Engineer: The target is methylated-DNA--protein-cysteine methyltransferase, a DNA repair protein from Alphaproteobacteria, or possibly one domain of it. The binder is a nanobody.

Target sequence: MPDVISVETPIGLLFARGSDAITHLGWTKKVKSSPNALLREAQRQIEAYFQGELKRFDLPLLPQGTSFQCQIWQHLKSIPYGNTVSYGALGATLSTSARAIGGACGANPIPLLIPCHRIVGQDGHLTGYSGGNGLQTKKQLLLLEKRYLNNSRSAPTQ

Starting nanobody: DVQLVESGGGSVQAGGSLRLSCAASGKTLLIKTMGWFRQAPGKEREGVAAGLVLFTNTYYADSVKGRFTVSLDNAENTVYLQMNSLKPEDTALYYCAAKNSYYGSKLKPEEYNYWGQGTQVTVSS

This is the structural model for those sequences.
Amino acid sequence: MPDVISVETPIGLLFARGSDAITHLGWTKKVKSSPNALLREAQRQIEAYFQGELKRFDLPLLPQGTSFQCQIWQHLKSIPYGNTVSYGALGATLSTSARAIGGACGANPIPLLIPCHRIVGQDGHLTGYSGGNGLQTKKQLLLLEKRYLNNSRSAPTQ
Amino acid sequence: DVQLVESGGGSVQAGGSLRLSCAASGKTLLIKTMGWFRQAPGKEREGVAAGLVLFTNTYYADSVKGRFTVSLDNAENTVYLQMNSLKPEDTALYYCAAKNSYYGSKLKPEEYNYWGQGTQVTVSS
């Protein structure tokens, strides 16, 4: 299998695929070891993210989808670490429905790196997540980000 | 830095149950994994059980699987060890420990950064 790496994480064994850019991220049961320099860097960043040491991924991404899906995924990438945006609010910004936003989030080919876990319902209600253990994984990612958010903003000198 | 305080030890008859608690304080954001270890007289410290902070992953030594359960209360920075069907062979000084990583071995004491003082568990026949 060309150009794929697997990464052990608290949310399961992930794979990442790409050559000049990351095109896919998902869950796998098998360790895969056909890396390249980009994928080794992706592994380093994913590991740092789970350690609470990385708040923003800096990796070239090339998700494949419709023009509409790509527009939504681009906006998801701008949601800051430790923050959430509602489906409705993003829908209003993009002149589309919350349902259409949800559909694009479910079609996200690069979860985690495109942070669809940061989209939530109106009152913070969690409604869906297509990766890992579903809503449990989404909840865990949000809790991790909340735990380490304060380390990166106006942190006390300690 | 990080302080760990165990409680809940004591004496029970074989077949009985005990629940150990360990509260973490200080720089608790450093803690990614919490575990329980034990040391019987004349033996090396061995891993018993561990869990990941914020996640549901748990790990057990073969000798305690099905009898012991580790759980974490992330809001209280506390790890518990529920010990059921206790045997005289479980008699030991039980330690709470914490490490700064989700990675590596969960049951090897040399990988843990912080240690409590221990609580005695004695199981009589």
């Amino acid at each position: 299998m060309p150009d794929v790496i697997s990464v052990e994480t608290p949310i399961g064994l992930l794979f990442a695929r790409g050559s000049d850019a990351i095109t896919h991220l998902g869950w796998t049961k098998k360790v895969k070891s056909s890396p390249n320099a980009l994928l080794r860097e992706a592994q380093r960043q994913i590991e740092a993210y789970f350690q609470g040491e990385l708040k923003r991924f800096d990796l070239p991404l090339l998700p494949q989808g419709t023009s509409f899906q790509c527009q939504i995924w681009q906006h998801l990438k701008s949601i800051p670490y430790g923050n959430t945006v509602s489906y409705g609010a993003l829908g209003a910004t993009l002149s589309t429905s919350a349902r259409a936003i949800g559909g694009a989030c479910g079609a996200n080919p690069i979860p985690l790196l495109i942070p669809c876990h940061r989209i939530v319902g109106q009152d913070g209600h969690l409604t869906g997540y297509s990766g890992g253990n579903g809503l449990q994984t989404k909840k865990q990612l949000l809790l991790l980000e909340k735990r380490y958010l304060n380390n990166s903003r106006s942190a006390p000198t300690q | 830095d990080v302080q760990l305080v165990e409680s809940g030890g004591g004496s029970v008859q074989a077949g009985g149950s005990l629940r150990l608690s360990c509260a973490a304080s200080g720089k608790t954001l450093l803690i990614k994994t919490m575990g329980w270890f034990r040391q019987a007289p004349g033996k090396e410290r061995e891993g018993v059980a561990a869990g990941l902070v914020l996640f549901t992953n748990t790990y057990y030594a073969d000798s305690v699987k099905g009898r012991f359960t580790v759980s974490l209360d992330n809001a209280e920075n506390t790890v518990y060890l529920q010990m059921n069907s206790l045997k005289p062979e479980d008699t030991a000084l039980y330690y709470c420990a914490a490490k700064n990583s989700y990675y590596g071995s969960k049951l090897k004491p040399e990988e843990y950064n912080y240690w409590g003082q221990g609580t005695q568990v004695t199981v009589s026949s």

Where is the site?

Analyst: It spans the target's Glu8 on a strand, the loop residues Thr9, Pro10 and Ile11, and helical stretches carrying Glu47, Phe50 and Gln51 and running from Gln136 to Tyr148. Numbering is sequential along each chain, with no antibody scheme. All structures and binding effects here are computed estimates that only experiments could confirm.

Engineer: Each mutant carries a swap in the nanobody and is compared with the parent sequence, the best design so far. What does p.Tyr103Arg do in CDR3?

Analyst: Tyr103 lies against the target's Glu47 and Gln51. The swap is predicted to be tolerated, with no real gain, so the parent sequence stays. Arginine forms a salt bridge with Glu47 but gives up the packing on Gln51, and the binder's Tyr102 loses its backbone hydrogen bond to Gln51. The charge pairing probably just offsets those losses.

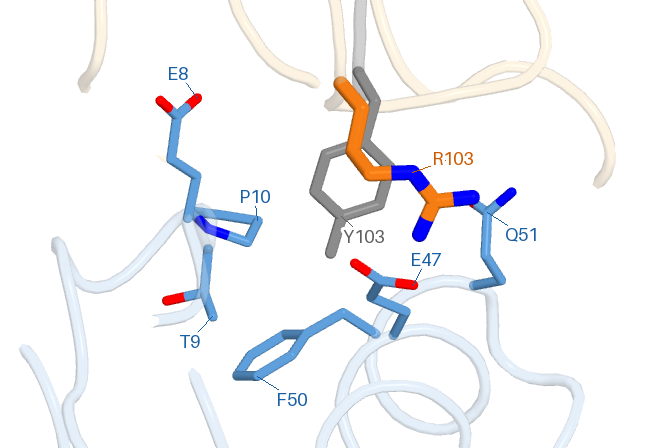
Close-up of p.Tyr103Arg, with the old side chain gray, the new one orange and target residues, including Glu47 and Gln51, blue. These views use one predicted model apiece and draw its polar contacts as dashes; the text counts only contacts that most of the models share.

Engineer: What about p.Leu29Tyr in CDR1?

Analyst: Leu29 rests on the target's Arg147 and Tyr148, and its backbone hydrogen-bonds to Tyr148. Tyrosine is expected to hurt. The mutant has no reliable modelled placement, so its contacts are unknown, but a long, rigid ring may fit poorly where leucine sits.

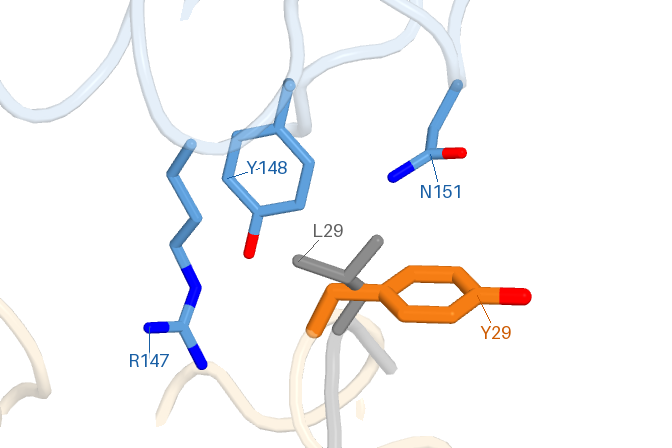
Close-up of p.Leu29Tyr with the target's Arg147, Tyr148 and Asn151.

Engineer: How does p.Phe55Ile fare in CDR2?

Analyst: Phe55 sits among the target's Pro10, Ile11, Phe50 and Gln140, a mostly nonpolar patch. Isoleucine is predicted to be very damaging, and the calculation cannot settle on a bound arrangement. It is hydrophobic too, but its shorter, branched shape probably cannot cover what the flat ring covers.

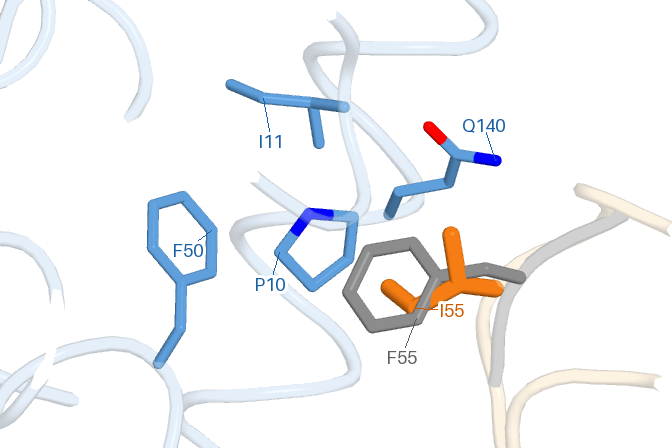
Close-up of p.Phe55Ile with the target's Pro10, Ile11, Phe50 and Gln140.

Engineer: And p.Phe55Pro?

Analyst: This replaces the same ring on the same patch, and it is strongly disfavored by the calculation. Again no trustworthy complex emerges. Proline has little reach and restricts the backbone, so it may both vacate the patch and distort the loop.

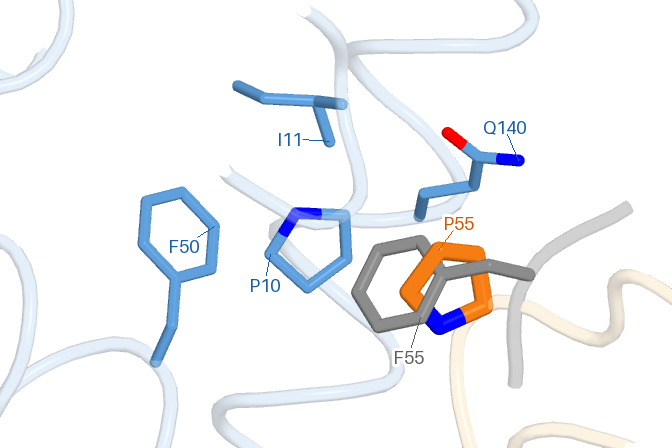
Close-up of p.Phe55Pro beside target residues Pro10, Ile11, Phe50 and Gln140.

Engineer: What happens with p.Phe55His?

Analyst: Here another aromatic ring replaces the one touching the target's Pro10, Ile11, Phe50 and Gln140. It is expected to reduce affinity sharply, and the nanobody's position becomes uncertain. Histidine is smaller and polar, and burying its nitrogens among nonpolar groups is likely costly.

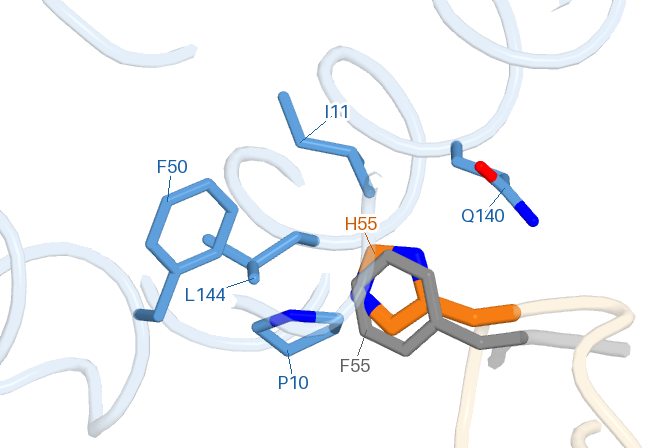
Close-up of p.Phe55His with the target's Pro10, Ile11, Phe50, Gln140 and Leu144.

Engineer: What does p.Tyr103Phe do?

Analyst: It removes the hydroxyl from the ring lying against the target's Glu47 and Gln51. This is predicted to be highly advantageous, and the mutant becomes the parent sequence. Phe103 keeps those contacts and also reaches the target's Pro10 and Phe50. In CDR2, Phe55 now touches the target's Leu144, while Asn57 packs against the target's Pro10 and hydrogen-bonds to its backbone. Without a hydroxyl to accommodate, the ring can probably settle further onto the nonpolar surface, bringing CDR2 closer too.

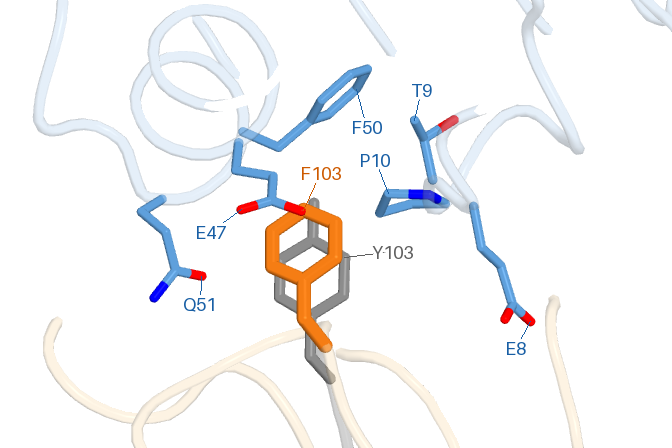
Close-up of p.Tyr103Phe with the target's Pro10, Glu47, Phe50 and Gln51.

Engineer: With Phe103 in place, what about p.Phe55Trp?

Analyst: Phe55 now contacts the target's Pro10, Ile11, Phe50, Gln140 and Leu144. Tryptophan is predicted to be very harmful. It touches the same residues, while the binder's Thr28 loses its backbone hydrogen bond to the target's Arg147. The larger ring may shift the nanobody, though the contacts alone hardly explain so large a drop. Together, the swaps here suggest a need for phenylalanine's particular size, shape and nonpolar character.

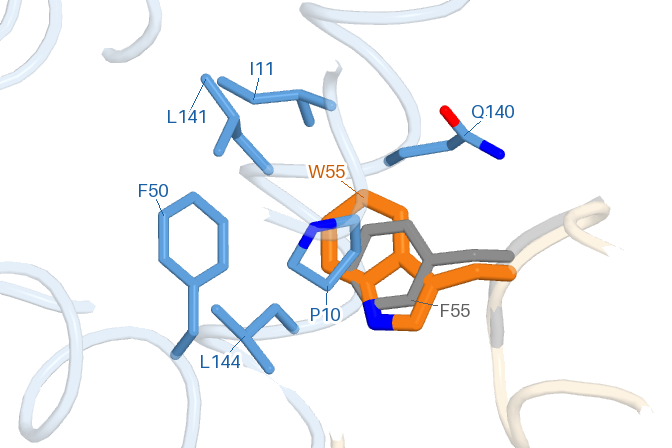
Close-up of p.Phe55Trp among the target's Pro10, Ile11, Phe50, Gln140 and Leu144.

Engineer: How about p.Thr33Val in CDR1?

Analyst: Thr33 has no consistent contact with the target. The swap is predicted to be harmless but no improvement, so it is not kept. Valine makes no steady contact either, which probably explains the indifference. The binder's Phe55 and Asn57 lose their packing on the target's Leu144 and Pro10, respectively, at no evident cost.

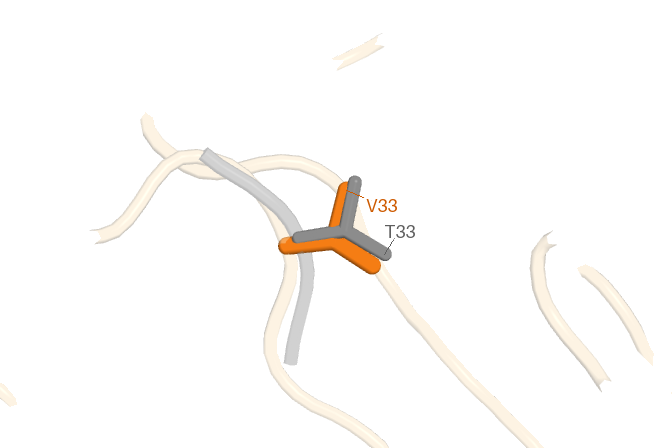
Close-up of p.Thr33Val, with no target residue near enough to be drawn.

Engineer: What is the effect of p.Phe103Trp?

Analyst: Phe103 nestles against the target's Pro10, Glu47, Phe50 and Gln51. The calculation heavily disfavors tryptophan. It gains a hydrogen bond to the backbone of the target's Glu8 but leaves Pro10. The binder's Phe55 also comes off the target's Leu144, and Tyr102 loses its backbone hydrogen bond to Gln51. The bulkier ring seems to disturb the fit more than its new bond can repay.

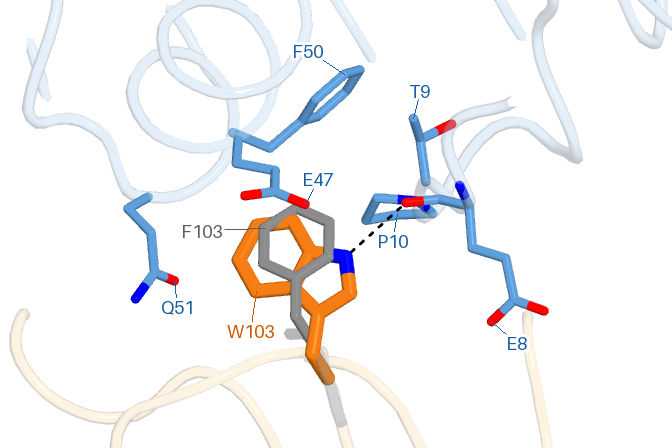
Close-up of p.Phe103Trp with the target's Glu8, Pro10, Glu47, Phe50 and Gln51.

Engineer: And p.Ser101Val, also in CDR3?

Analyst: Ser101 only grazes the target's Gln51. Valine is expected to hurt considerably. It does pack against Gln51, so the contacts do not account for the result. Possibly a branched, nonpolar side chain disturbs the loop's shape.

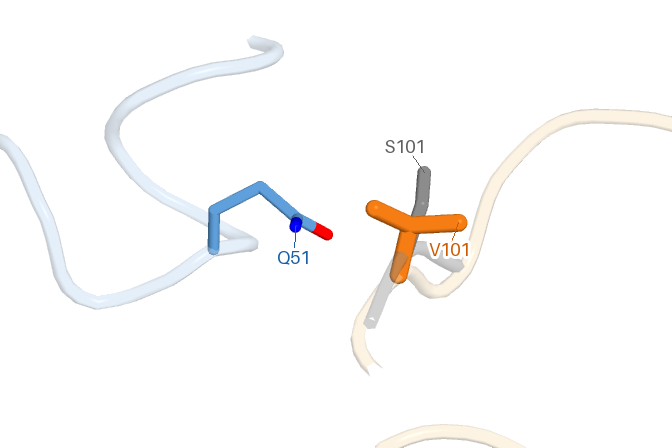
Close-up of p.Ser101Val with the target's Gln51.

Engineer: What follows from p.Phe103Gly?

Analyst: This deletes the side chain that meets the target's Pro10, Glu47, Phe50 and Gln51. The swap is predicted to be severely damaging, and no dependable binding geometry is found. Glycine presumably leaves that surface uncovered and makes CDR3 more flexible.

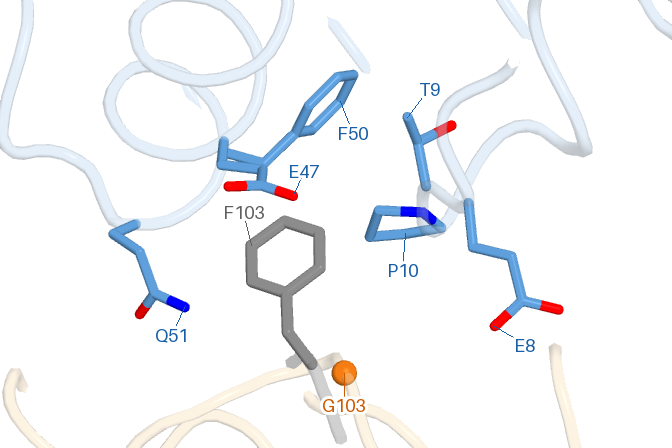
Close-up of p.Phe103Gly beside target residues Pro10, Glu47, Phe50 and Gln51.

Engineer: How does p.Leu52Trp do in CDR2?

Analyst: Leu52 leans on the target's Pro10. A large reduction in affinity is expected with tryptophan, and the model cannot place the mutant with confidence. The binder's Phe55, Asn57, Tyr102 and Phe103 also gather around that proline, so there may be no room for a double ring.

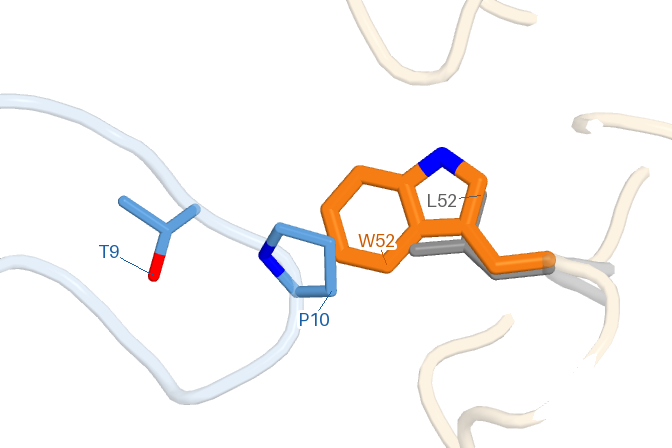
Close-up of p.Leu52Trp with the target's Thr9 and Pro10.

Engineer: What about p.Ile31Leu in CDR1?

Analyst: Ile31 makes only glancing contact with the target's Arg147 and Tyr148. Leucine is predicted to be neutral, leaving the parent sequence as it is. The backbone at position 31 gains a hydrogen bond to Arg147, apparently worth little by itself.

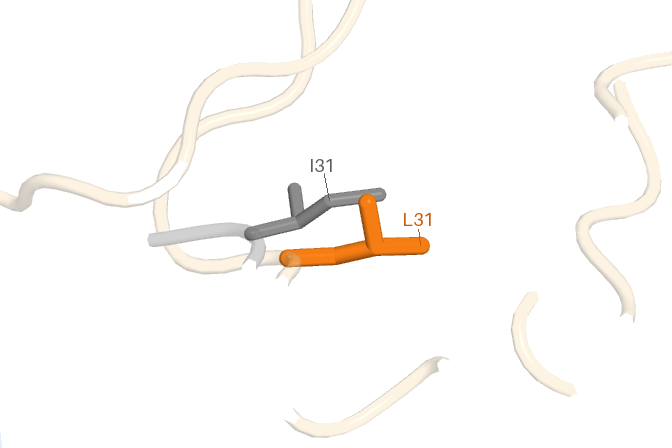
Close-up of p.Ile31Leu, with no target residue close enough to show.

Engineer: And p.Asn100Asp in CDR3?

Analyst: In the parent sequence, Asn100 hydrogen-bonds through its backbone to the target's Gln51. Aspartate is expected neither to help nor to hurt, and it is not carried forward. That bond survives, and the binder's Ile31 gains a backbone hydrogen bond to the target's Arg147. Because position 100 interacts through its main chain, a similarly sized side chain can probably stand in despite the charge.

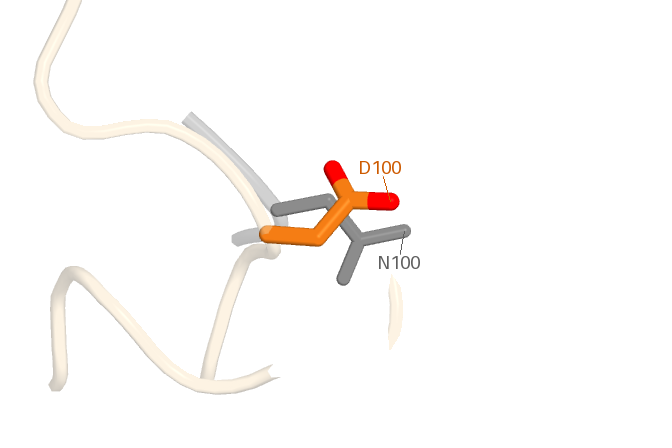
Close-up of p.Asn100Asp, with no target residue within drawing range.

Engineer: What does p.Ile31Val do?

Analyst: It shortens the isoleucine that brushes the target's Arg147 and Tyr148. The swap is predicted to be helpful, so this mutant becomes the parent sequence. Val31 forms a backbone hydrogen bond to Arg147, but that bond also appears with p.Ile31Leu and p.Asn100Asp without any gain. The contacts therefore leave the benefit unexplained, although a smaller side chain may let CDR1 sit more comfortably.

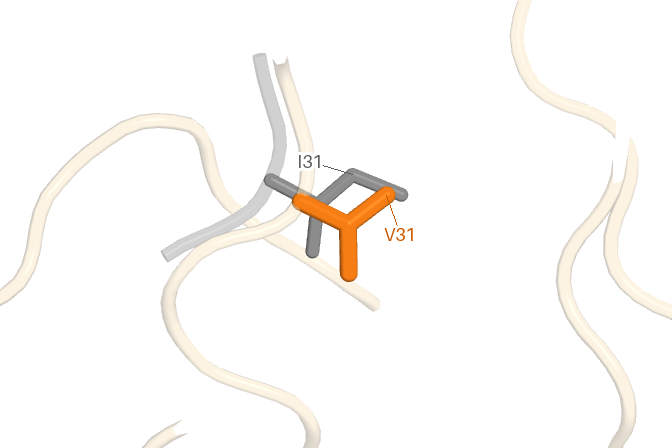
Close-up of p.Ile31Val, with no target residue near enough to appear.

Engineer: With Val31 and Phe103 in place, how does p.Tyr102Gln fare?

Analyst: Tyr102 lies on the target's Pro10 and Phe50, and its backbone hydrogen-bonds to Gln51. Glutamine is strongly disfavored by the calculation. It keeps Pro10 and hydrogen-bonds to the backbone of Phe50, but loses the packing on Phe50 and the bond to Gln51. The binder's Phe103 shifts from the target's Pro10 to Glu8, while Val31 and Asn100 lose their backbone bonds to Arg147 and Gln51, respectively. The aromatic ring probably braces the surrounding interface in a way a flexible amide cannot.

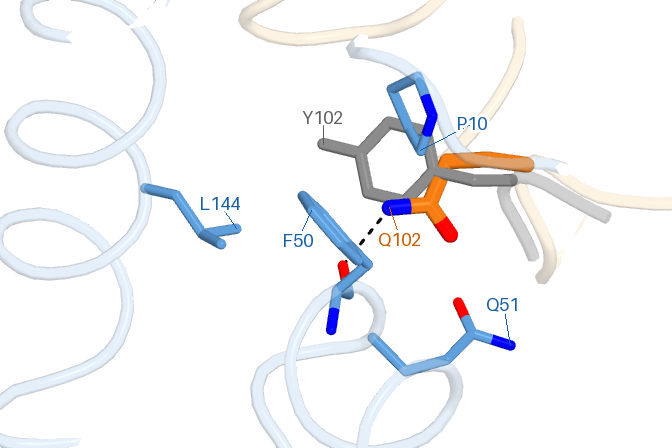
Close-up of p.Tyr102Gln with the target's Pro10, Phe50, Gln51 and Leu144.

Engineer: Which design comes out best overall?

Analyst: The one carrying p.Ile31Val/p.Tyr103Phe. It is strongly favored over the starting nanobody by the calculation, and its interface is modelled with confidence.

Its sequence is: DVQLVESGGGSVQAGGSLRLSCAASGKTLLVKTMGWFRQAPGKEREGVAAGLVLFTNTYYADSVKGRFTVSLDNAENTVYLQMNSLKPEDTALYYCAAKNSYFGSKLKPEEYNYWGQGTQVTVSS

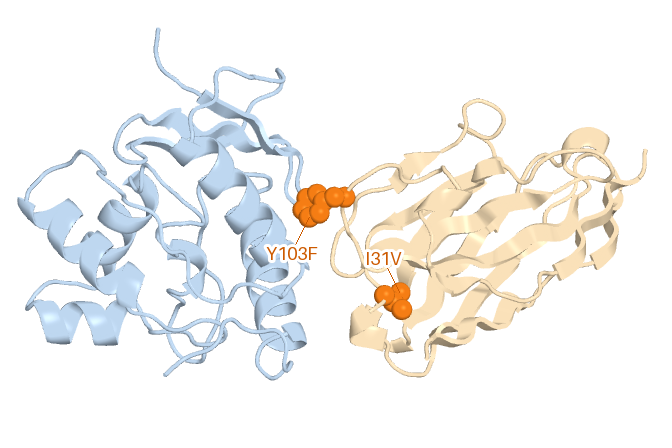
The whole final complex, with the target pale blue, the binder pale orange and the side chains of Val31 and Phe103 as orange spheres.

Engineer: So what does this target want from a binder?

Analyst: The predictions favor closely fitted, mostly nonpolar side chains around the target's Pro10 and Phe50. On the binder, that means phenylalanine at 55 and 103, the tyrosine ring at 102 and leucine at 52. Along the target's helix from Leu143 to Tyr148, the favored design packs the binder's Leu29 and Leu54 and has a compact valine at 31. Hydrogen bonds, largely involving backbone, tie the binder's Thr28 and Val31 to Arg147, Leu29 to Tyr148, Asn57 to Pro10, and Lys32, Asn100 and Tyr102 to Gln51. Binder positions 33 and 100 accept conservative swaps.

The predictions argue against bulkier rings at 29, 52, 55 and 103, smaller or polar replacements at 55, glycine at 103, glutamine at 102 and valine at 101. They favor preserving the fit of the rings over adding a salt bridge or hydrogen bond at its expense.